# Editing an antibody Fv against Peptidase M23

Our target is Peptidase M23 from Micromonosporaceae: MAPTERQLAAGIADVLKRTPGSRQIGPAEIELAPGLIMQLPPANGGARVAEADPPCPSLYMCAYAHRQYTNPSLNFTVCGREWNLGNYAYPGGGVWNDKISSINNNQSSGTWSYFYDHVGNNNWDRILSVAAGTRRANLALDAAESGGGNANDRIDGVHVCGPVPSPWKPNWP

We start from this antibody Fv, its heavy and light chains each numbered sequentially: VH: QVQLQQSGTELKKPGASVKISCKATGYNFTSYLTEWIKQRPGHGLEWIGEISARFGVSNYNENFKGKATFTANTSSNTVYMQLSSLTSEDSAVYYCARRREPYPIDYWGQGTLVTVSA VL: DIVMTQSQKFMSTSVGDRVSVTCKASQNVGLQVAWYQEKPGQSPKTLIYSASKRASGVPDRFTGSASGTDFTLTITNVQSEDLAEYFCQQYSYDPHTFGGGTKLEIK

In silico complex, binder last:
């Protein structure tokens, strides 16, 4: 269900308050950190633009909270970065851990992005690998690369344009 | 060799139901999604939906919810589609096929003709 | 639902010719487009995936291309065995949708 203008504004204000250093950069867009943009659902059903539904801009890797590339999303704008999703507020409460249900990887051809489940004690299991130029409309259809089960609602970390060693032991906050 | 072998032609009355089988051989059945496609003259090809036997997840075209139901028997490597409350609009060739993310269909079954007439 | 439009229902060509089958998506589907060949009396066969990549065993004379929402299957050096109906399909969004088909006749 599309938010009203007032609901959208409230959602933006909440994320800005809970994510120090973030800033609004568009009507439904927040820069959470350099290289990371959150896209919220547009107000009033998103009655906009003939090209209003490209799932992901060129050279971005986009991860969506809902099936079928449905916002809100995290749009990663730079190659070669590692991200702990637990550092970023999710609209309406909590953090981005365990929220991702679809992916559109529109990064540079020949690159891959990798997705991790945090299994405690700073150990991160790689559960999904997505090649640039491909999409995953429903992660419940994707087998986890380790730990069994599917990849839906388990992603806690992202490495855009890696490969990285497994186990991944990032040195971040 | 990869094969999807479908059950044979069905002749049914309006209001009945039908269950079409699709037996997979020559590949790891649980590593692929099974697709169902309807083909009618003048209406082209329609995607009915898909099932992951591995995860027990089915994904239906909204136009076929309540009409089509997918089930799987992993011990026999077979997927089934049941069509309920048949009408003349359900007369078609039905294909099963396989695909795996992020790819489209790579192998098709031979098709099953269903004819619904009074 | 995303409409895949193949505006040419029938095309006629000769052996050795070059022919292009077109398909237009009603919105952005990225490169998640496939082309299928259905020969008379046979099940469909996948020719192209990811808009431009040939499936295994498909001759080089079949090529796919994309520009925005416009997708093209090109057959060069047409052979008599290319007599078939050709369908595009988007598989980016549910429901996956097919074009209406283009029947290619060989003179």
């Amino acid at each position: 269900m599309a938010p009203t203008e007032r609901q959208l504004a409230a959602g933006i204000a909440d994320v800005l308050k809970r994510t120090p250093g973030s800033r609004q950069i568009g009507p439904a867009e927040i820069e959470l950190a350099p290289g990371l943009i959150m896209q919220l659902p547009p107000a009033n059903g998103g009655a906009r633009v003939a090209e209003a539904d490209p799932p992901c801009p060129s050279l971005y890797m986009c991860a969506y909270a809902h099936r079928q590339y449905t916002n809100p999303s995290l749009n990663f704008t730079v190659c070669g970065r590692e991200w702990n999703l637990g550092n970023y507020a999710y609209p309406g409460g909590g953090v981005w851990n365990d929220k991702i249900s679809s992916i559109n990887n529109n990064q540079s051809s020949g690159t891959w992005s990798y997705f991790y489940d945090h299994v405690g004690n700073n150990n991160w299991d790689r559960i999904l690998s997505v090649a640039a130029g491909t999409r995953r409309a429903n992660l419940a259809l994707d087998a986890a690369e380790s730990g069994g089960g599917n990849a839906n609602d388990r992603i806690d970390g992202v490495h855009v344009c890696g490969p990285v060693p497994s186990p991944w032991k990032p040195n971040w906050p | 060799q990869v094969q999807l072998q479908q059950s044979g032609t069905e002749l049914k009355k309006p209001g009945a139901s039908v269950k079409i089988s699709c037996k997979a051989t020559g590949y790891n059945f649980t590593s692929y999604l099974t697709e169902w496609i309807k083909q009618r003259p003048g209406h082209g090809l329609e995607w009915i939906g898909e099932i992951s036997a591995r995860f027990g997840v089915s994904n239906y075209n909204e136009n076929f919810k309540g009409k089509a139901t997918f089930t799987a028997n992993t011990s026999s490597n077979t997927v089934y589609m049941q069509l309920s409350s048949l009408t003349s609009e359900d007369s078609a060739v039905y294909y099963c096929a396989r695909r795996r993310e992020p790819y489209p269909i790579d192998y098709w079954g031979q098709g099953t003709l269903v004819t619904v007439s009074a | 639902d995303i409409v895949m439009t193949q505006s040419q229902k029938f095309m006629s060509t000769s052996v050795g010719d070059r022919v292009s089958v077109t398909c237009k998506a009603s919105q952005n589907v990225g490169l998640q487009v496939a082309w299928y060949q259905e020969k008379p009396g046979q099940s469909p066969k996948t020719l192209i995936y990811s808009a431009s990549k040939r499936a295994s065993g498909v001759p080089d004379r079949f090529t796919g291309s994309a520009s925005g929402t416009d997708f093209t299957l090109t057959i060069t050096n047409v052979q008599s065995e290319d007599l078939a109906e050709y369908f595009c399909q988007q598989y980016s969004y549910d429901p996956h949708t097919f074009g209406g088909g283009t029947k290619l006749e060989i003179k």

Every structure and binding effect here is computed, and none has been measured.

## Leucine at heavy 55, aspartate at heavy 101

We begin on the heavy chain, with leucine in place of Phe55 and aspartate in place of Glu101. The variant ranks lower than the start. One edit removes an aromatic ring and the other shortens an acid, but neither design is placed reliably on the target, so contacts cannot tell us why.

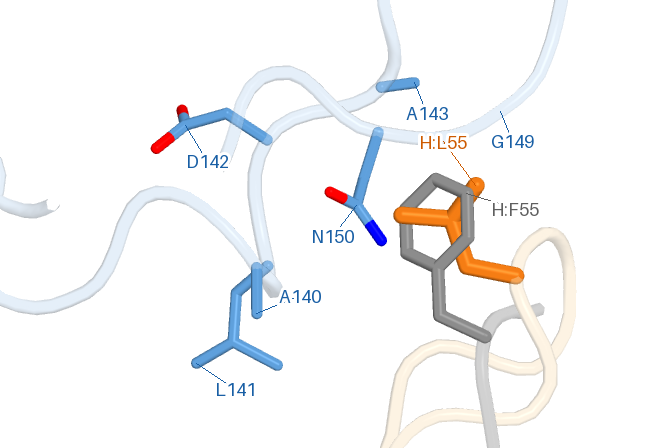
Leucine (orange) in place of heavy Phe55 (gray), with target residues in blue, including Ala143, Gly149 and Asn150. Each close-up shows one of several predicted models, with close polar atoms joined by dashes; the description keeps to bonds found in a majority of the models.

## Leucine at light 28, asparagine at light 93

On the light chain, leucine in place of Asn28 and asparagine in place of Tyr93 leave the ranking about the same. With the binding geometry uncertain, we cannot tell whether both are tolerated or their effects cancel. We keep the starting design.

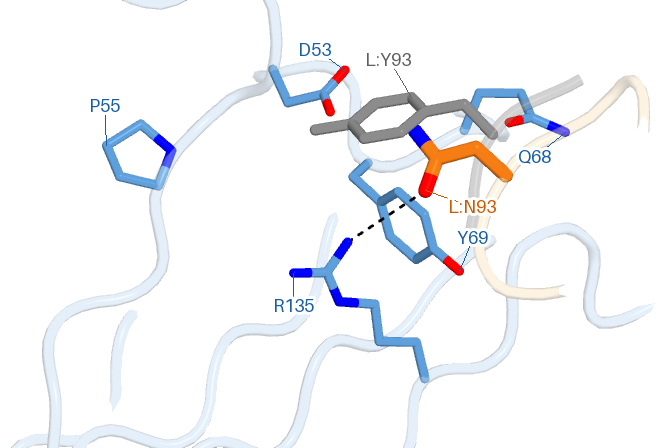
Asparagine in place of light Tyr93, with target Asp53, Gln68 and Tyr69.

## Serine at light 32, alanine at light 92

Serine in place of light Gln32, with alanine in place of light Ser92, gives a poorer predicted binder. Shortening one polar side chain and removing another's hydroxyl could cost hydrogen bonds, though we have no dependable structure to check.

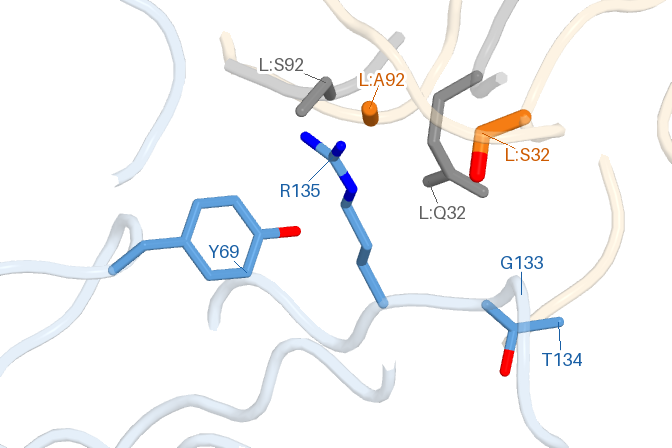
Serine in place of light Gln32 and alanine in place of light Ser92, with target Tyr69 and Arg135.

## Glutamine at heavy 54, glutamate at light 32

Now take glutamine in place of heavy Arg54 and glutamate in place of light Gln32. The calculation disfavors the pair. Both edits make the binder more negative, but what those side chains face is unresolved.

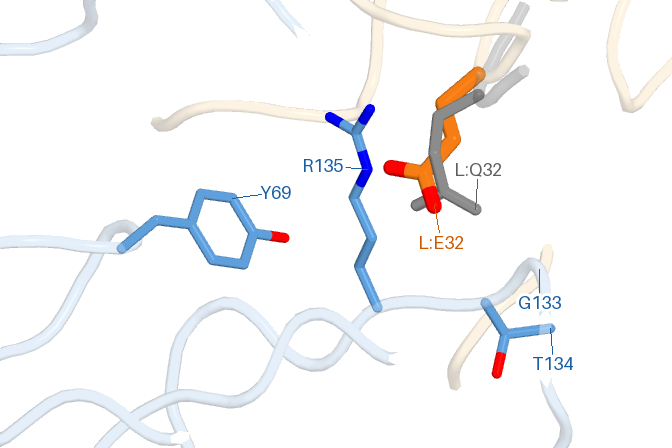
Glutamate in place of light Gln32, with target Tyr69, Thr134 and Arg135.

## Glycine at heavy 59, glutamate at light 30

With glycine in place of heavy Asn59 and glutamate in place of light Gly30, predicted affinity is lower. Adding or removing glycine changes backbone freedom, so loop shape may be involved. No trustworthy contacts settle the matter.

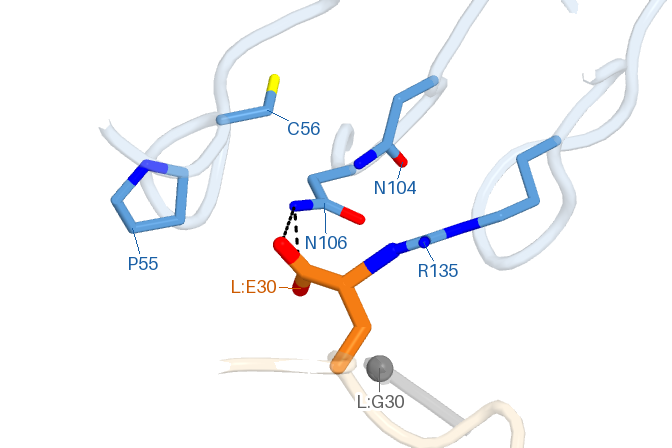
Glutamate in place of light Gly30, with target Pro55, Asn104 and Arg135.

## Aspartate at light 32, tyrosine at light 92

Aspartate in place of light Gln32 and tyrosine in place of light Ser92 are together predicted to be damaging. An amide becomes a shorter acid, and a small side chain becomes a bulky ring. The modelled complex is too uncertain for us to blame either.

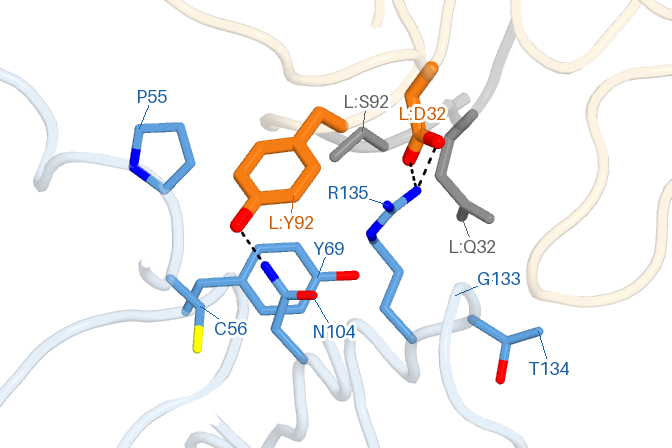
Aspartate in place of light Gln32 and tyrosine in place of light Ser92, with target Tyr69 and Arg135.

## Leucine at heavy 54, serine at heavy 55

In the second heavy-chain binding loop, we have leucine in place of Arg54 and serine in place of Phe55. This variant ranks lower. Both variants lacking heavy Phe55 have fallen behind, hinting that its ring is useful, although each carries another edit and neither docks convincingly.

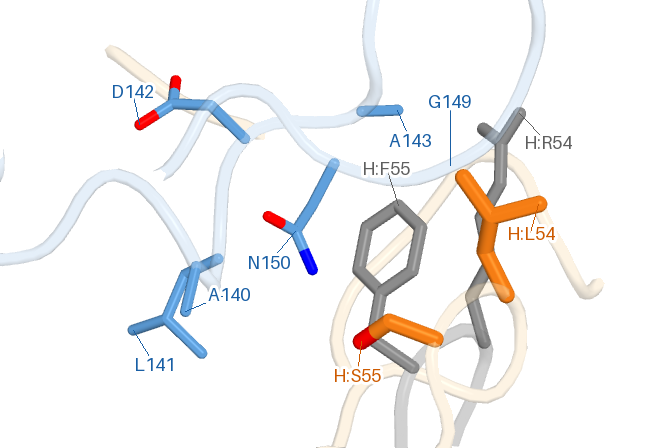
Leucine in place of heavy Arg54 and serine in place of heavy Phe55, with target Asp142, Ala143 and Asn150.

## Arginine at heavy 101, proline at light 32

Arginine in place of heavy Glu101, paired with proline in place of light Gln32, is disfavored by the calculation. The cost might come from the reversed charge or the constrained backbone; we have no reliable contacts to consult.

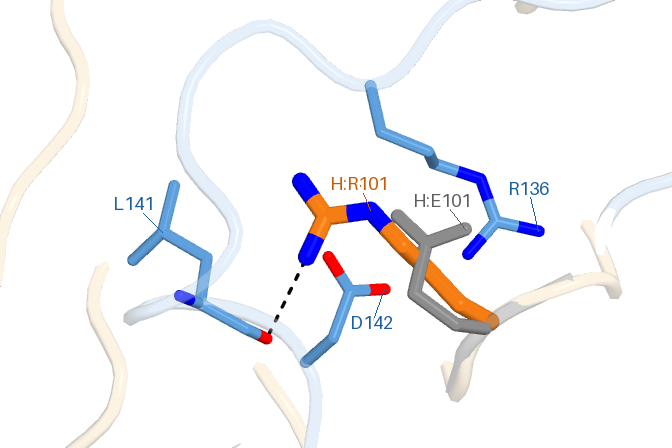
Arginine in place of heavy Glu101, with the old binder laid onto the new pose beside target Arg136, Leu141 and Asp142.

## Glycine at heavy 33, asparagine at heavy 102

The variant with glycine in place of heavy Leu33 and asparagine in place of heavy Pro102 is a poorer predicted binder. Both edits remove nonpolar surface and may loosen their loops, though placement on the target remains unclear. The start is still the best design so far.

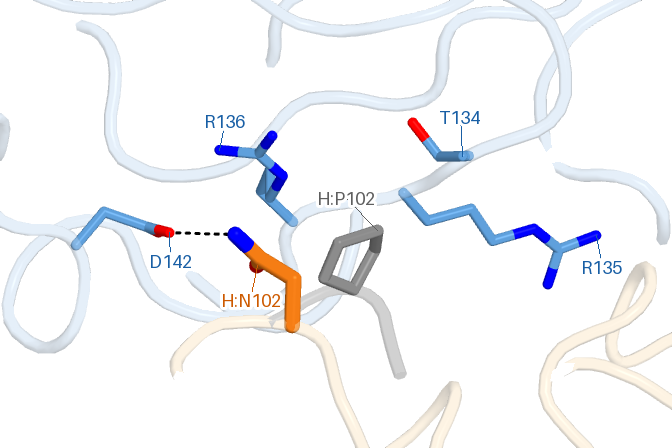
Asparagine in place of heavy Pro102, with target Arg135, Arg136 and Asp142.

## Valine at heavy 33, serine at light 53

Next come valine in place of heavy Leu33 and serine in place of light Lys53. The variant ranks far higher, and we carry both edits forward.

We now have a complex we can interpret. Heavy Val33, in the first heavy loop, just grazes target Leu141, while light Ser53 makes no lasting contact. Perhaps the shorter valine lets the surfaces fit together, or perhaps losing a positive charge helps at a site with several arginines. Without a reliable earlier pose or separate edits, we cannot divide the credit.

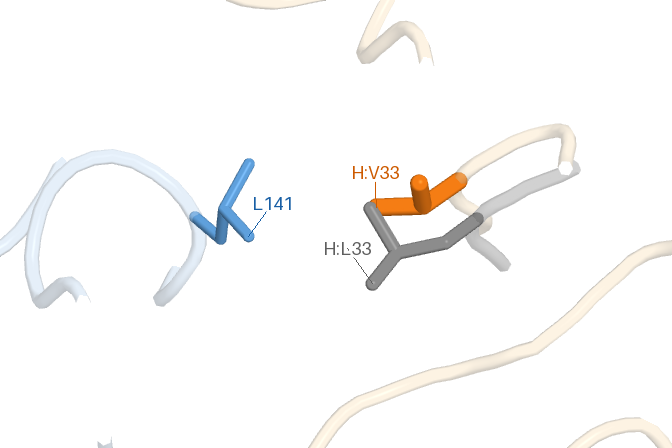
Valine in place of heavy Leu33, with target Leu141.

## Lysine at heavy 100, asparagine at heavy 101

In the third heavy loop, lysine in place of Arg100 and asparagine in place of Glu101 are together predicted to be advantageous. Both join the best design so far.

Heavy Glu101 rests against target Arg136 and Asp142, which puts two negative charges close together. Neutral Asn101 instead hydrogen-bonds to Asp142 and lies against target Leu141. Trading repulsion for a hydrogen bond plausibly outweighs losing the arginine contact. Heavy position 100 has no consistent contact before or after, though it could contribute indirectly.

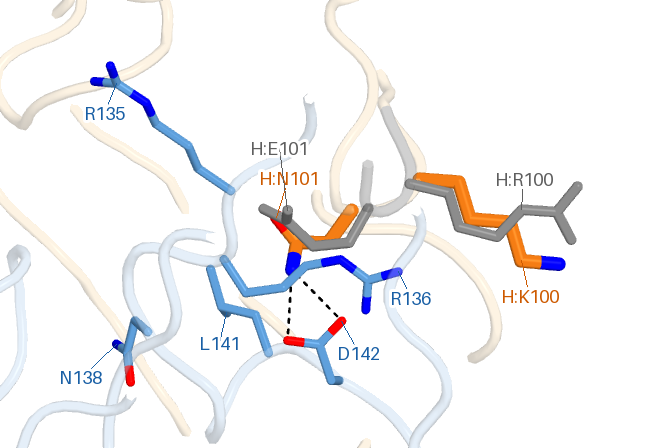
Lysine in place of heavy Arg100 and asparagine in place of heavy Glu101, with target Arg136, Leu141 and Asp142.

## Phenylalanine at heavy 52, proline at heavy 105

With phenylalanine in place of heavy Ser52 and proline in place of heavy Ile105, predicted affinity is higher, and we keep both.

Serine hardly reaches target Leu141, whereas the phenylalanine ring presses against it. The neighbors adjust too: heavy Val33 now packs against that leucine, and heavy Val57 gives it up. Better burial of this hydrophobic side chain is a likely explanation. Neither residue at heavy 105 steadily touches the target, but proline might help by shaping the loop.

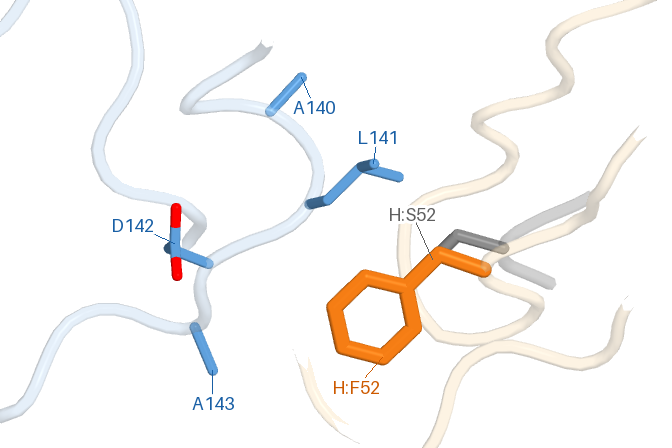
Phenylalanine in place of heavy Ser52, with target Ala140, Leu141, Asp142 and Ala143.

## Methionine at heavy 55, histidine at light 28

Consider methionine in place of heavy Phe55 and histidine in place of light Asn28. This variant ranks lower than the best design so far.

Methionine covers the same target residues as phenylalanine, namely Ala143, Gly149 and Asn150. On the light chain, Asn28's hydrogen bond to target Arg135 disappears, and histidine only brushes that arginine and target Pro54. The lost bond may matter, but leucine at light 28 was tolerated in an earlier pair, before there was a clear pose. Flexible methionine might also suit its patch less well than a rigid ring.

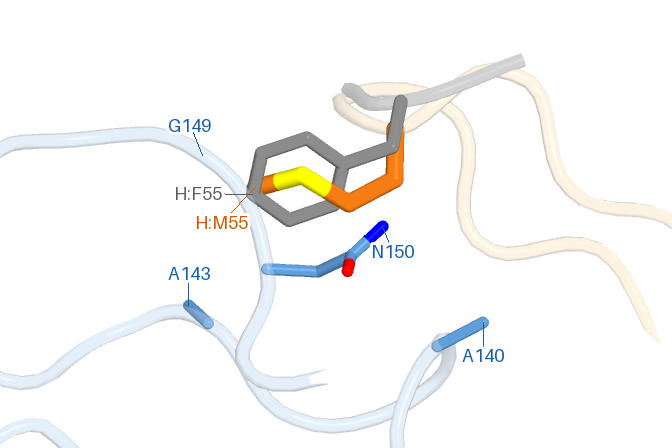
Methionine in place of heavy Phe55, with target Ala143, Gly149 and Asn150.

## Leucine at heavy 33, aspartate at heavy 56

Leucine in place of heavy Val33, with aspartate in place of heavy Gly56, makes a poorer predicted binder, so neither edit is kept.

Leucine still meets target Leu141, and heavy position 56 still has no stable contact. Around them, however, things shift. Heavy Phe52 gains packing against target Asp142 and Ala143, and heavy Val57 moves from target Ala140 to Leu141. Heavy Asn101 loses its packing against Leu141, and light Tyr93 loses target Pro54.

The larger leucine may nudge the target out of position, which would fit the earlier gain with valine. Replacing glycine could equally strain the second heavy loop.

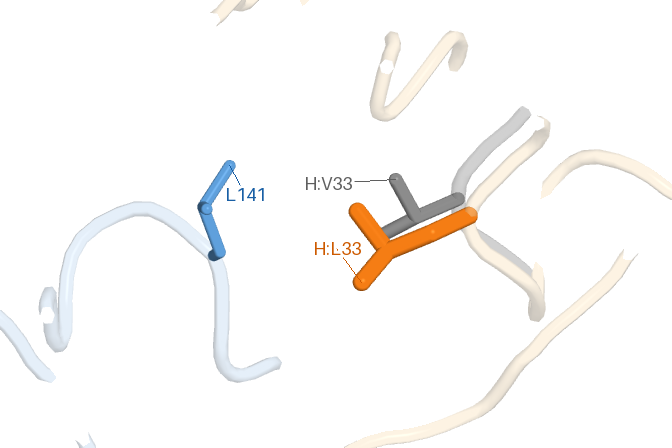
Leucine in place of heavy Val33, with target Leu141.

## Asparagine at light 31, aspartate at light 32

Asparagine in place of light Leu31 and aspartate in place of light Gln32 are predicted to be tolerated, ranking about level with the best design so far. We carry neither forward.

Light Gln32 lies against target Arg135 and hydrogen-bonds to its backbone, while the shorter aspartate only skims target Arg135 and Tyr69. Light Asn31 adds a faint touch on target Gly133, where leucine has no steady partner. These contacts do not explain the tie. Attraction between acid and arginine might compensate, although earlier pairs with an acid at light 32 ranked lower.

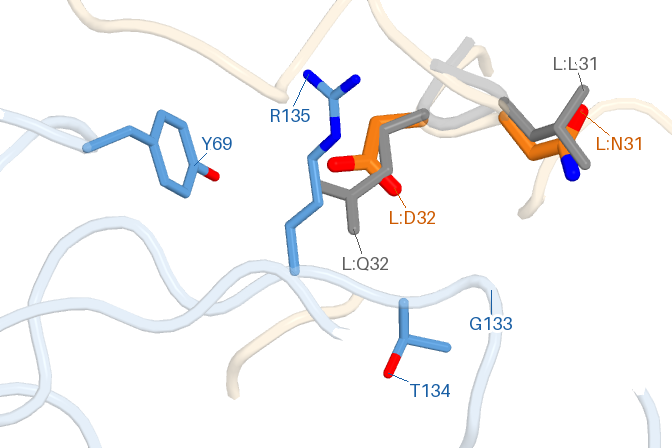
Asparagine in place of light Leu31 and aspartate in place of light Gln32, with target Tyr69, Gly133 and Arg135.

## What this target wants from a binder

The overall best design is a far better predicted binder than the start. It carries heavy Val33, Phe52, Lys100, Asn101 and Pro105, along with light Ser53.

Here is its sequence: VH: QVQLQQSGTELKKPGASVKISCKATGYNFTSYVTEWIKQRPGHGLEWIGEIFARFGVSNYNENFKGKATFTANTSSNTVYMQLSSLTSEDSAVYYCARRKNPYPPDYWGQGTLVTVSA VL: DIVMTQSQKFMSTSVGDRVSVTCKASQNVGLQVAWYQEKPGQSPKTLIYSASSRASGVPDRFTGSASGTDFTLTITNVQSEDLAEYFCQQYSYDPHTFGGGTKLEIK

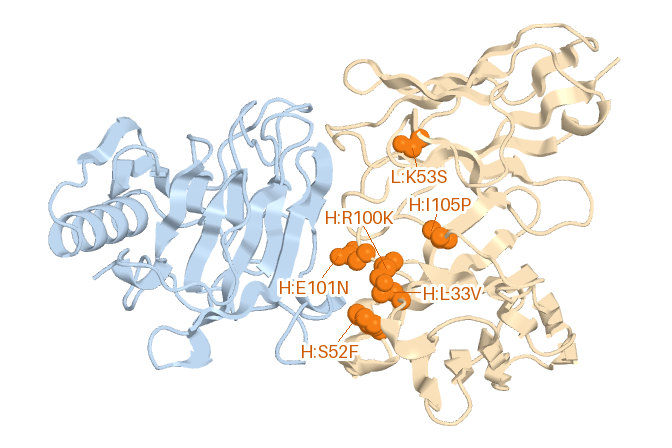
The whole final complex, with the target pale blue, the binder pale orange and side chains that differ from the start as orange spheres.

On the heavy chain, the predictions favor nonpolar packing around target Leu141, from a compact valine at 33 and an aromatic ring at 52, with a neutral amide at 101 hydrogen-bonding to target Asp142. Heavy Phe55 covers target Ala143, Gly149 and Asn150. Heavy Val57 and Pro102 rest against target Ala140 and Arg136, respectively, and heavy Asn59 hydrogen-bonds to target Arg67.

On the light chain, the favored design is more polar. Light Asn28, Gln32 and Ser92 hydrogen-bond to target Arg135, and Ser92's backbone also bonds to target Tyr69. Light Asp94 hydrogen-bonds to target Gln68, while light Tyr93 packs against target Asp53, Pro54 and Tyr69 and bonds to Asp53's backbone.

The predictions lean against an acid beside target Asp142, leucine or glycine at heavy 33, and losing the ring at heavy 55. Because every edit came with a partner, each of these single-position preferences remains an inference.